User: The target is UPF0235 protein E6J17_04835 from the Terrabacteria group, possibly just one domain of it: MTENEVRFAVRLTPRGGSDAVEGVVDGVLRARVAAPPVEGAANQALLRLLADELGVARRAVRLVAGAAGRQKLVVVEGMTPGEVLARWPGLRV

The starting design is an 86-residue minibinder: HKTLSEKRFEKAMKALDDVLDKPDEIPQEIYKELSKVHFEALVLEADTKEALANGEITEEEADAIRQAMIDKVAEKIAAYEAKIAQ

This is the structural model for those sequences.
């Protein structure tokens, strides 16, 4: 079944000095953002970072779980699981 | 607005976050087990929210689903704590 969207987990570090994807640990993408962990600012910075890294529209990246915690579930539209896995080997998709 | 079960679920997820923030302090096998449970809980959160929005389950059913996962998380953390107390 070919799906043009993919779902994966991200563990986010706010106040991390810069916005960057740091790698994959145990199937989870590690990312940091400079934004503080205040009322969605860090979440919006994360979604922007992921959209930029994957080359997709900002609206294509959605947060679907974990808004209040460090570990989050993200859905990306317009990419296959294989395309995301090629970018971040080891990610659980 | 968040329900009581949603608040309890967030608390359980925070407990998992706190343990997973200290990977050097737990055995690798335990870290992997807790990380897997954390991922399962995130998927369950997303799926439960979608099922509610689609009318596939009632709020009472969602509360039960969340509580079952809360209990599983508590069980896994307790098993870890018992192991490190040895």

How does it sit?

Expert: The complexes described here are models, and every binding outcome is a prediction drawn from them, not a measurement. Two binder helices make the contacts. On helix 1, D17 and D21 form salt bridges with target R11, and both also engage target R70. Helix 2 lies across the target's strands, with F39 against A9 and R92, L42 against A65, Q71 and K72, and A46 against V64. Binder Y31 and K32 meet target loop residue D26, while binder D47 pairs with target R7.

User: The first round lengthens both helix 1 aspartates that face target R11 and R70, with D17E and D21E. What happens?

Expert: Computed binding goes down sharply, and the binder has no reliable placement. Glutamate keeps the charge but adds a methylene, so reach may matter at one or both positions. The starting design remains the baseline.

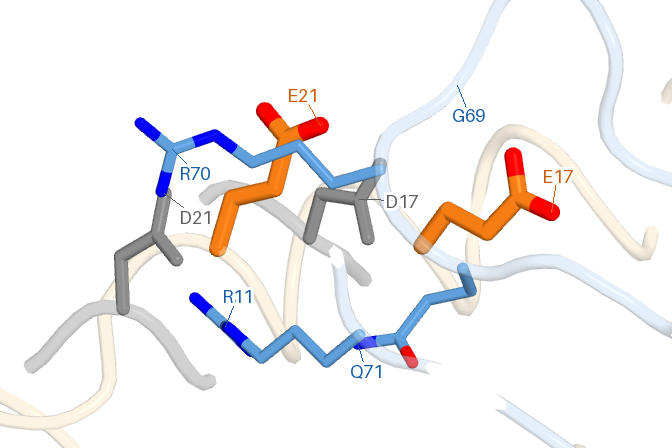
D17E and D21E near target R11 and R70, with old side chains gray, new ones orange and target residues blue. These views use one predicted model apiece and draw its polar contacts as dashes; the description keeps to bonds found in a majority of the models.

User: What about E10L with K32L? On helix 1, E10 grazes target A68, and on helix 2, K32 rests against target D26.

Expert: The pair is computed to be strongly unfavorable and is dropped. With no dependable model of the complex, the cause is unclear, though leucine would be a poorer neighbor than lysine for acidic D26.

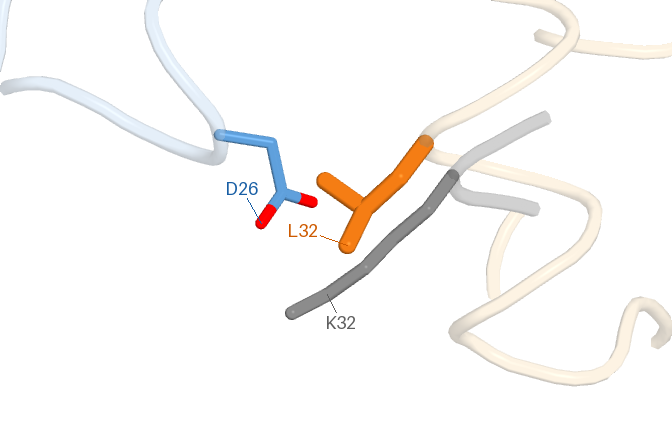
K32L beside target D26.

User: Next are S35N and L44T on helix 2. S35 only brushes target D26 and V28, and L44 makes no lasting contact.

Expert: Computed binding goes up, and both mutations enter the baseline. N35 hydrogen-bonds to target D26 and Q71, while T44 stays off the interface. Binder L42 also reaches target L73, though K49 loses a hydrogen bond to the target's V64 backbone. Asparagine's longer reach plausibly helps, but its effect isn't separated from that of T44.

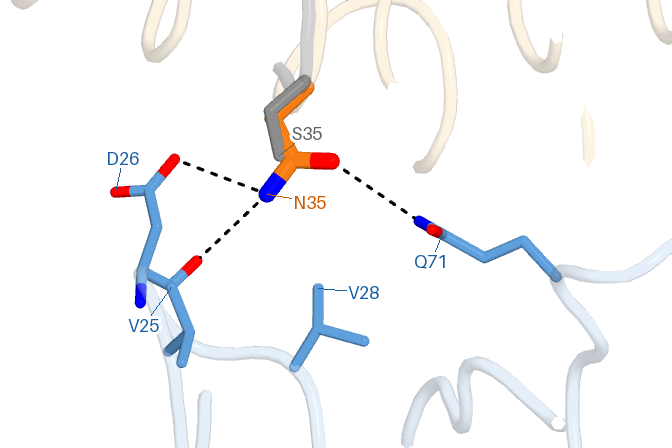
S35N among target V25, D26, V28 and Q71.

User: And K32R with F39W? K32 leans on target D26, and F39 now lies against target A9, L73 and R92.

Expert: This is computed to be unfavorable, so the baseline stands. R32 lets go of D26 despite keeping the positive charge. W39 holds A9 and L73 but trades R92 for target F8. Either lost contact could contribute.

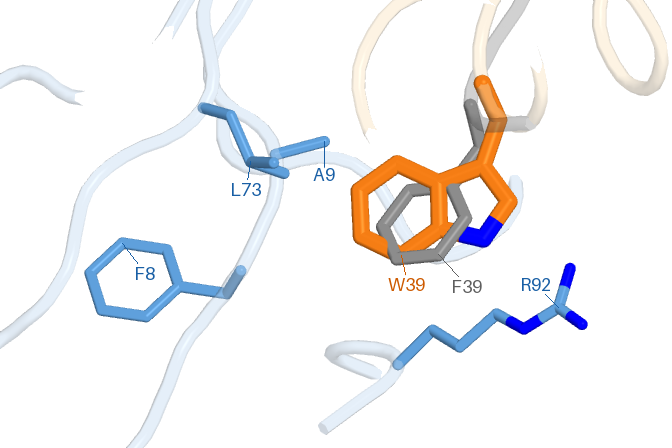
F39W with target F8, A9, L73 and R92.

User: Suppose helix 2 takes L42I, E45R and A46E. L42 touches target A65 and Q71 through L73, E45 meets A65 and hydrogen-bonds to the G66 backbone, and A46 sits on V64.

Expert: Computed binding falls steeply, leaving no trustworthy pose, and none is kept. Branching at 42, charge reversal at 45 and a larger acid at 46 all disturb one patch, so the blame can't be assigned.

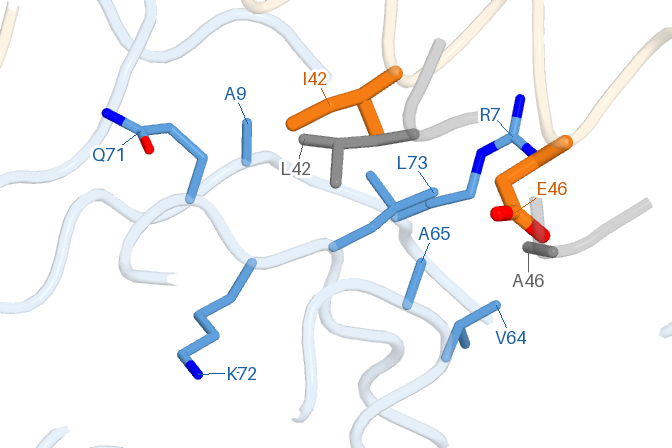
L42I and A46E near target V64, A65 and L73.

User: What do E10P and D17E do? E10 skims target A68, while D17 bonds to target R11 and the R70 backbone.

Expert: They are computed to be very unfavorable and are set aside. P10 makes no lasting contact, and E17 gives up the aspartate's bonds to lie against target G69. Binder Y31 gains a hydrogen bond to R11. The lost bonds probably matter, and proline may also distort helix 1.

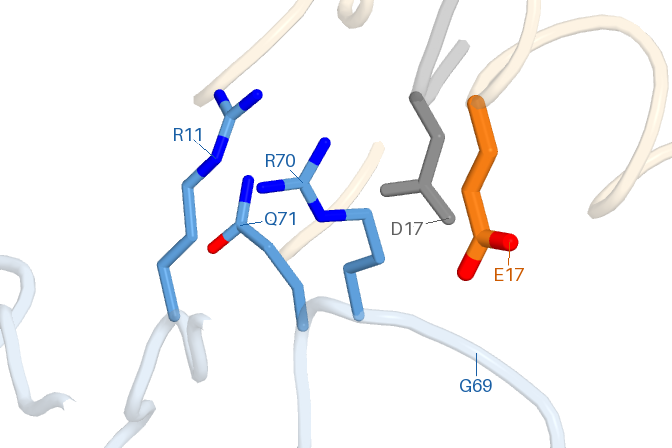
D17E near target R11, G69, R70 and Q71.

User: Now D17N, K32P and N35L. D17 holds target R11 and R70, K32 touches D26, and N35 bonds to D26 and Q71.

Expert: The baseline stays, because computed binding drops heavily. No convincing pose emerges. Each mutation is suspect: N17 lacks the charge, P32 can break a helix, and the L35 side chain cannot hydrogen-bond.

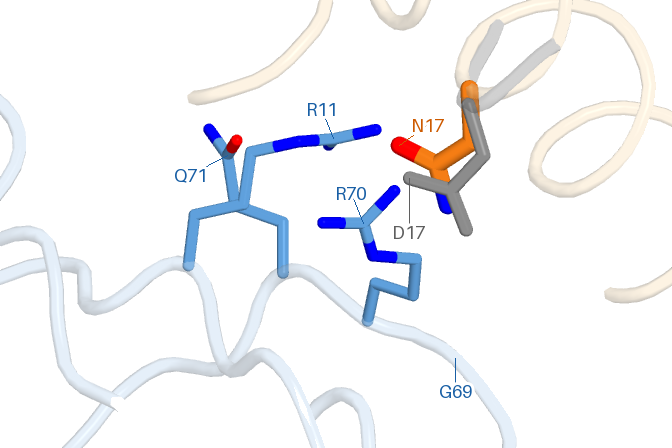
D17N laid onto the earlier design's pose, near target R11 and R70.

User: How about K14L and F39I? On helix 1, K14 has no regular partner, while F39 contacts target A9, L73 and R92.

Expert: Together they are computed to be favorable and become part of the baseline. L14 settles against target A68, as does binder E10. I39 keeps A9 and picks up target V28 in place of L73 and R92. Leucine may supply useful nonpolar cover for A68, though either mutation could drive the gain.

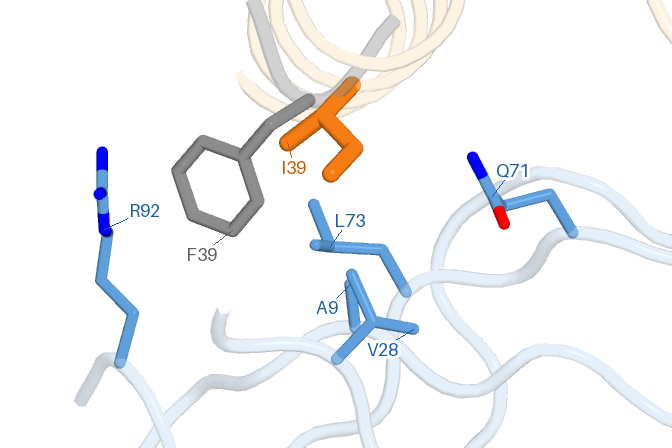
F39I among target A9, V28, L73 and R92.

User: What if L14K and I39F undo those, alongside D21E? L14 covers target A68, I39 meets A9 and V28, and D21 pairs with R11 and R70.

Expert: Computed binding goes down, so L14, D21 and I39 stay. K14 leaves A68, and F39 returns to A9, L73 and R92. E21 touches both arginines but forms a salt bridge only with R11. Losing the A68 contact and the R70 bridge may explain the decline.

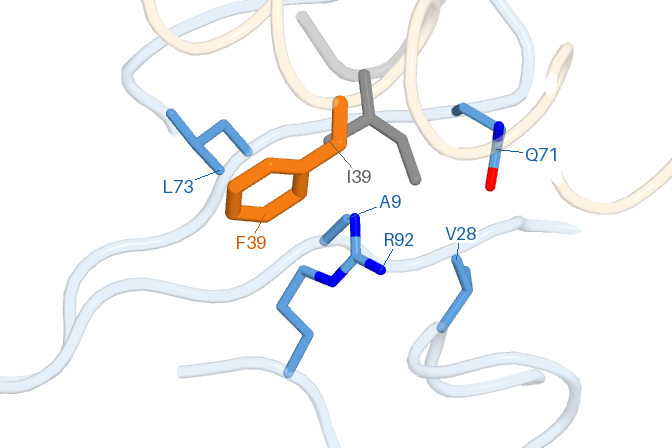
I39F with target A9, V28, L73 and R92.

User: Take D21K and A46Y. D21 bridges target R11 and R70, and A46 nestles against target V64.

Expert: That combination is computed to be highly unfavorable and is discarded. Its placement is uncertain, but lysine would bring positive charge up to two arginines, and tyrosine may crowd the space beside V64.

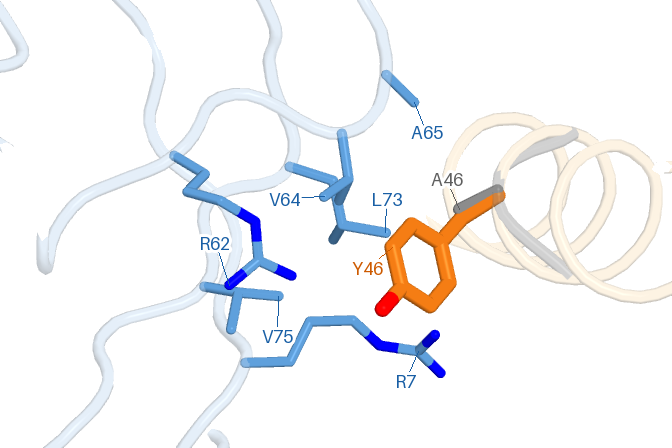
A46Y laid onto the earlier design's pose, near target R7, R62, V64 and L73.

User: And I39V with A46M? I39 lies on target A9 and V28, and A46 on V64.

Expert: Down goes computed binding, and the baseline is unchanged. The shorter V39 keeps only A9. M46 spreads over target R7, V64 and L73, but binder D47 loses its salt bridge to R7. Methionine's extra contact may come at its neighbor's expense.

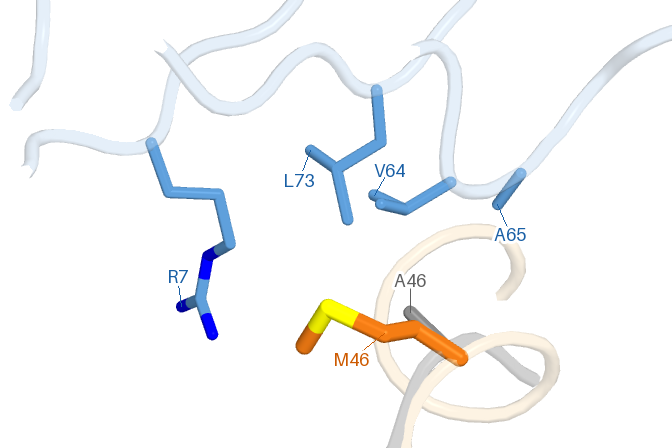
A46M among target R7, V64, A65 and L73.

User: Next come I30L, H38M and I39F, all on helix 2. I30 is off the interface, H38 now just grazes target Q71, and I39 touches A9 and V28.

Expert: The trio is computed to be favorable and joins the baseline. M38 rests against Q71, F39 contacts target A9 and R92, and L30 remains out of contact. Flexible methionine may fit Q71 better than histidine does. Phenylalanine at 39 has now been part of both a loss and a gain, so its merit relative to isoleucine is unresolved.

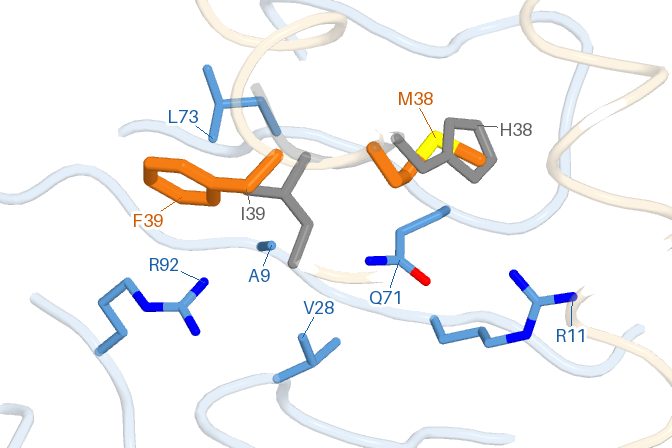
I39F and H38M near target A9, V28, Q71 and R92.

User: What follows from E10D and A46D? E10 lies against target A68, and A46 against V64.

Expert: Computed binding goes down, and neither is adopted. D10 still touches A68, and D46 forms a salt bridge with target R7 while contacting V64 and L73. Despite some other new contacts, binder L14 leaves A68 and D17 loses its bonds to target R11. Those helix 1 losses seem to outweigh the new bridge.

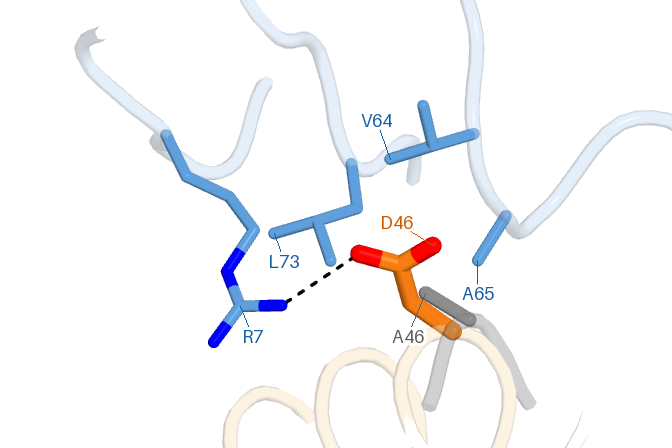
A46D with target R7, V64, A65 and L73.

User: Consider D21L, K32M and L42V. D21 faces target R11 and R70, K32 was the lysine on D26, and L42 sits by A65, Q71 and K72.

Expert: The result is computed to be severely unfavorable, so the baseline holds. No pose is reliable enough to read. Two charges disappear, and valine may be too short to fill leucine's place.

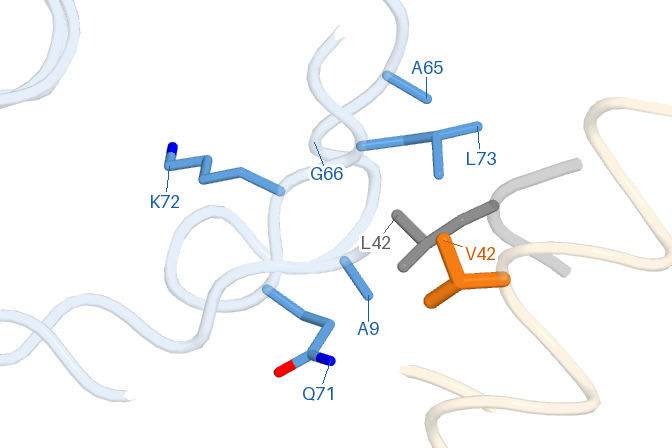
L42V among target A65, Q71, K72 and L73.

User: What about L20M and V43L? On helix 1, L20 lightly touches target R11 and Q71, and on helix 2, V43 skims R7 and L73.

Expert: Computed binding goes up, and the baseline takes both. L43 lies against target L73, probably through its longer reach. M20 makes a hydrogen bond with R11 that involves backbone. The aspartates rearrange too: D17 adds a salt bridge to R70, while D21 swaps its R11 bridge for a backbone hydrogen bond. Better nonpolar fit and this shift may both contribute.

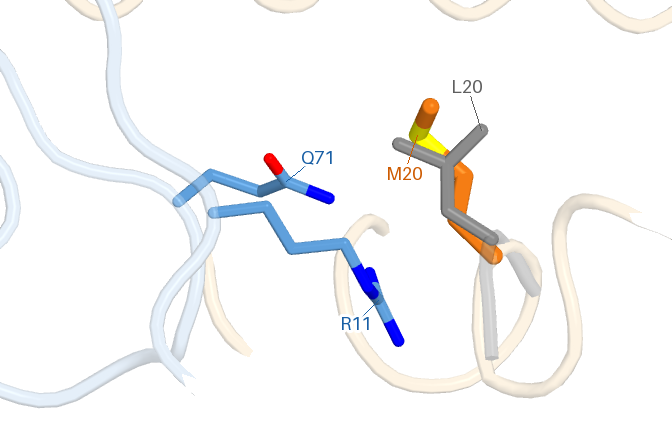
L20M near target R11 and Q71.

User: And E10Y with E45K? E10 contacts target A68, while E45 touches A65 and bonds to the G66 backbone.

Expert: A large drop in computed binding rules them out. Y10 and K45 still touch A68 and A65, respectively, but the G66 bond is gone. Some contacts appear elsewhere, while binder D21 loses its bond to R11 and F39 its contact with V28. Lysine cannot accept a hydrogen bond as glutamate can, which may be part of the cost.

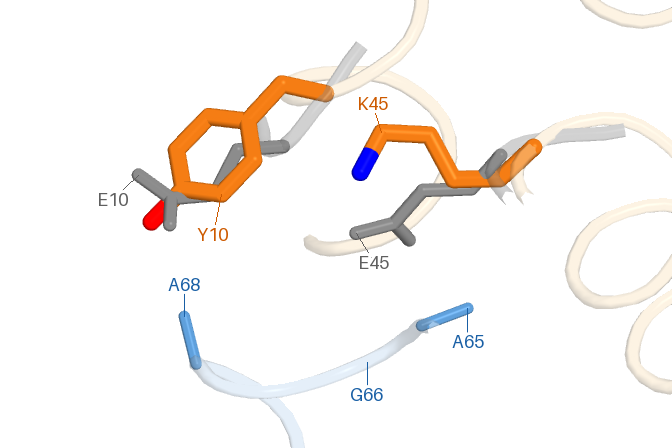
E45K and E10Y near target A65, G66 and A68.

User: How do D17N and N35T fare? D17 forms salt bridges with target R11 and R70, and N35 bonds to the D26 backbone.

Expert: They are computed to be strongly unfavorable and are not retained. The binder finds no dependable pose. Asparagine cannot form those salt bridges, and threonine may fall short of D26.

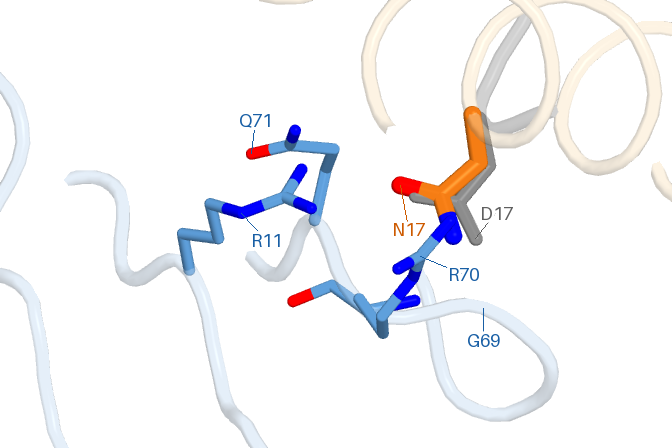
D17N laid onto the earlier design's pose, beside target R11, G69, R70 and Q71.

User: Which design is best overall, and what does this target want?

Expert: The best carries K14L, L20M, I30L, S35N, H38M, V43L and L44T. Its computed binding is far above the start's, and its interface is modeled with confidence. Its sequence is: HKTLSEKRFEKAMLALDDVMDKPDEIPQELYKELNKVMFEALLTEADTKEALANGEITEEEADAIRQAMIDKVAEKIAAYEAKIAQ

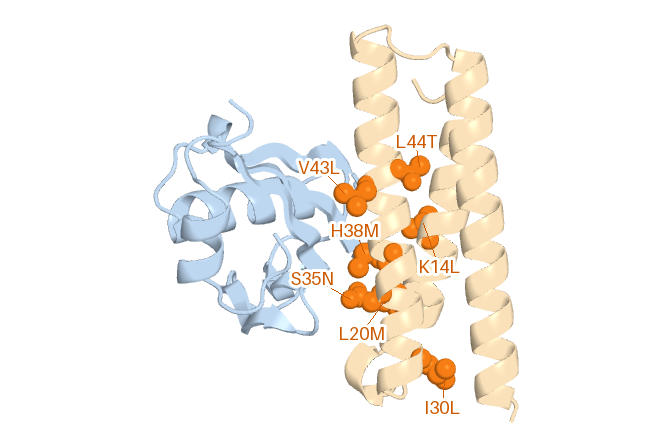
The final complex, with the target pale blue, the binder pale orange and side chains that differ from the start as orange spheres.

Every round combines mutations, so individual preferences are inferences. The predictions favor aspartates at binder positions 17 and 21 facing target R11 and R70, with D24 and D47 pairing with target R30 and R7. They favor asparagine at 35 for the D26 backbone and glutamate at 45 for the G66 backbone.

Around these polar anchors, they favor nonpolar side chains: L14 on target A68, M20 near R11, M38 on Q71, phenylalanine or isoleucine at 39 over A9, L42 by A65, L43 on L73, and a small A46 against V64.

They argue against lengthening or neutralizing the helix 1 aspartates, positive charge at 21 or 45, beta-branched residues at 42, anything larger at 46, and proline within the helices. Every variant replacing E10 or K32 also loses computed binding, though their modest contacts don't explain why.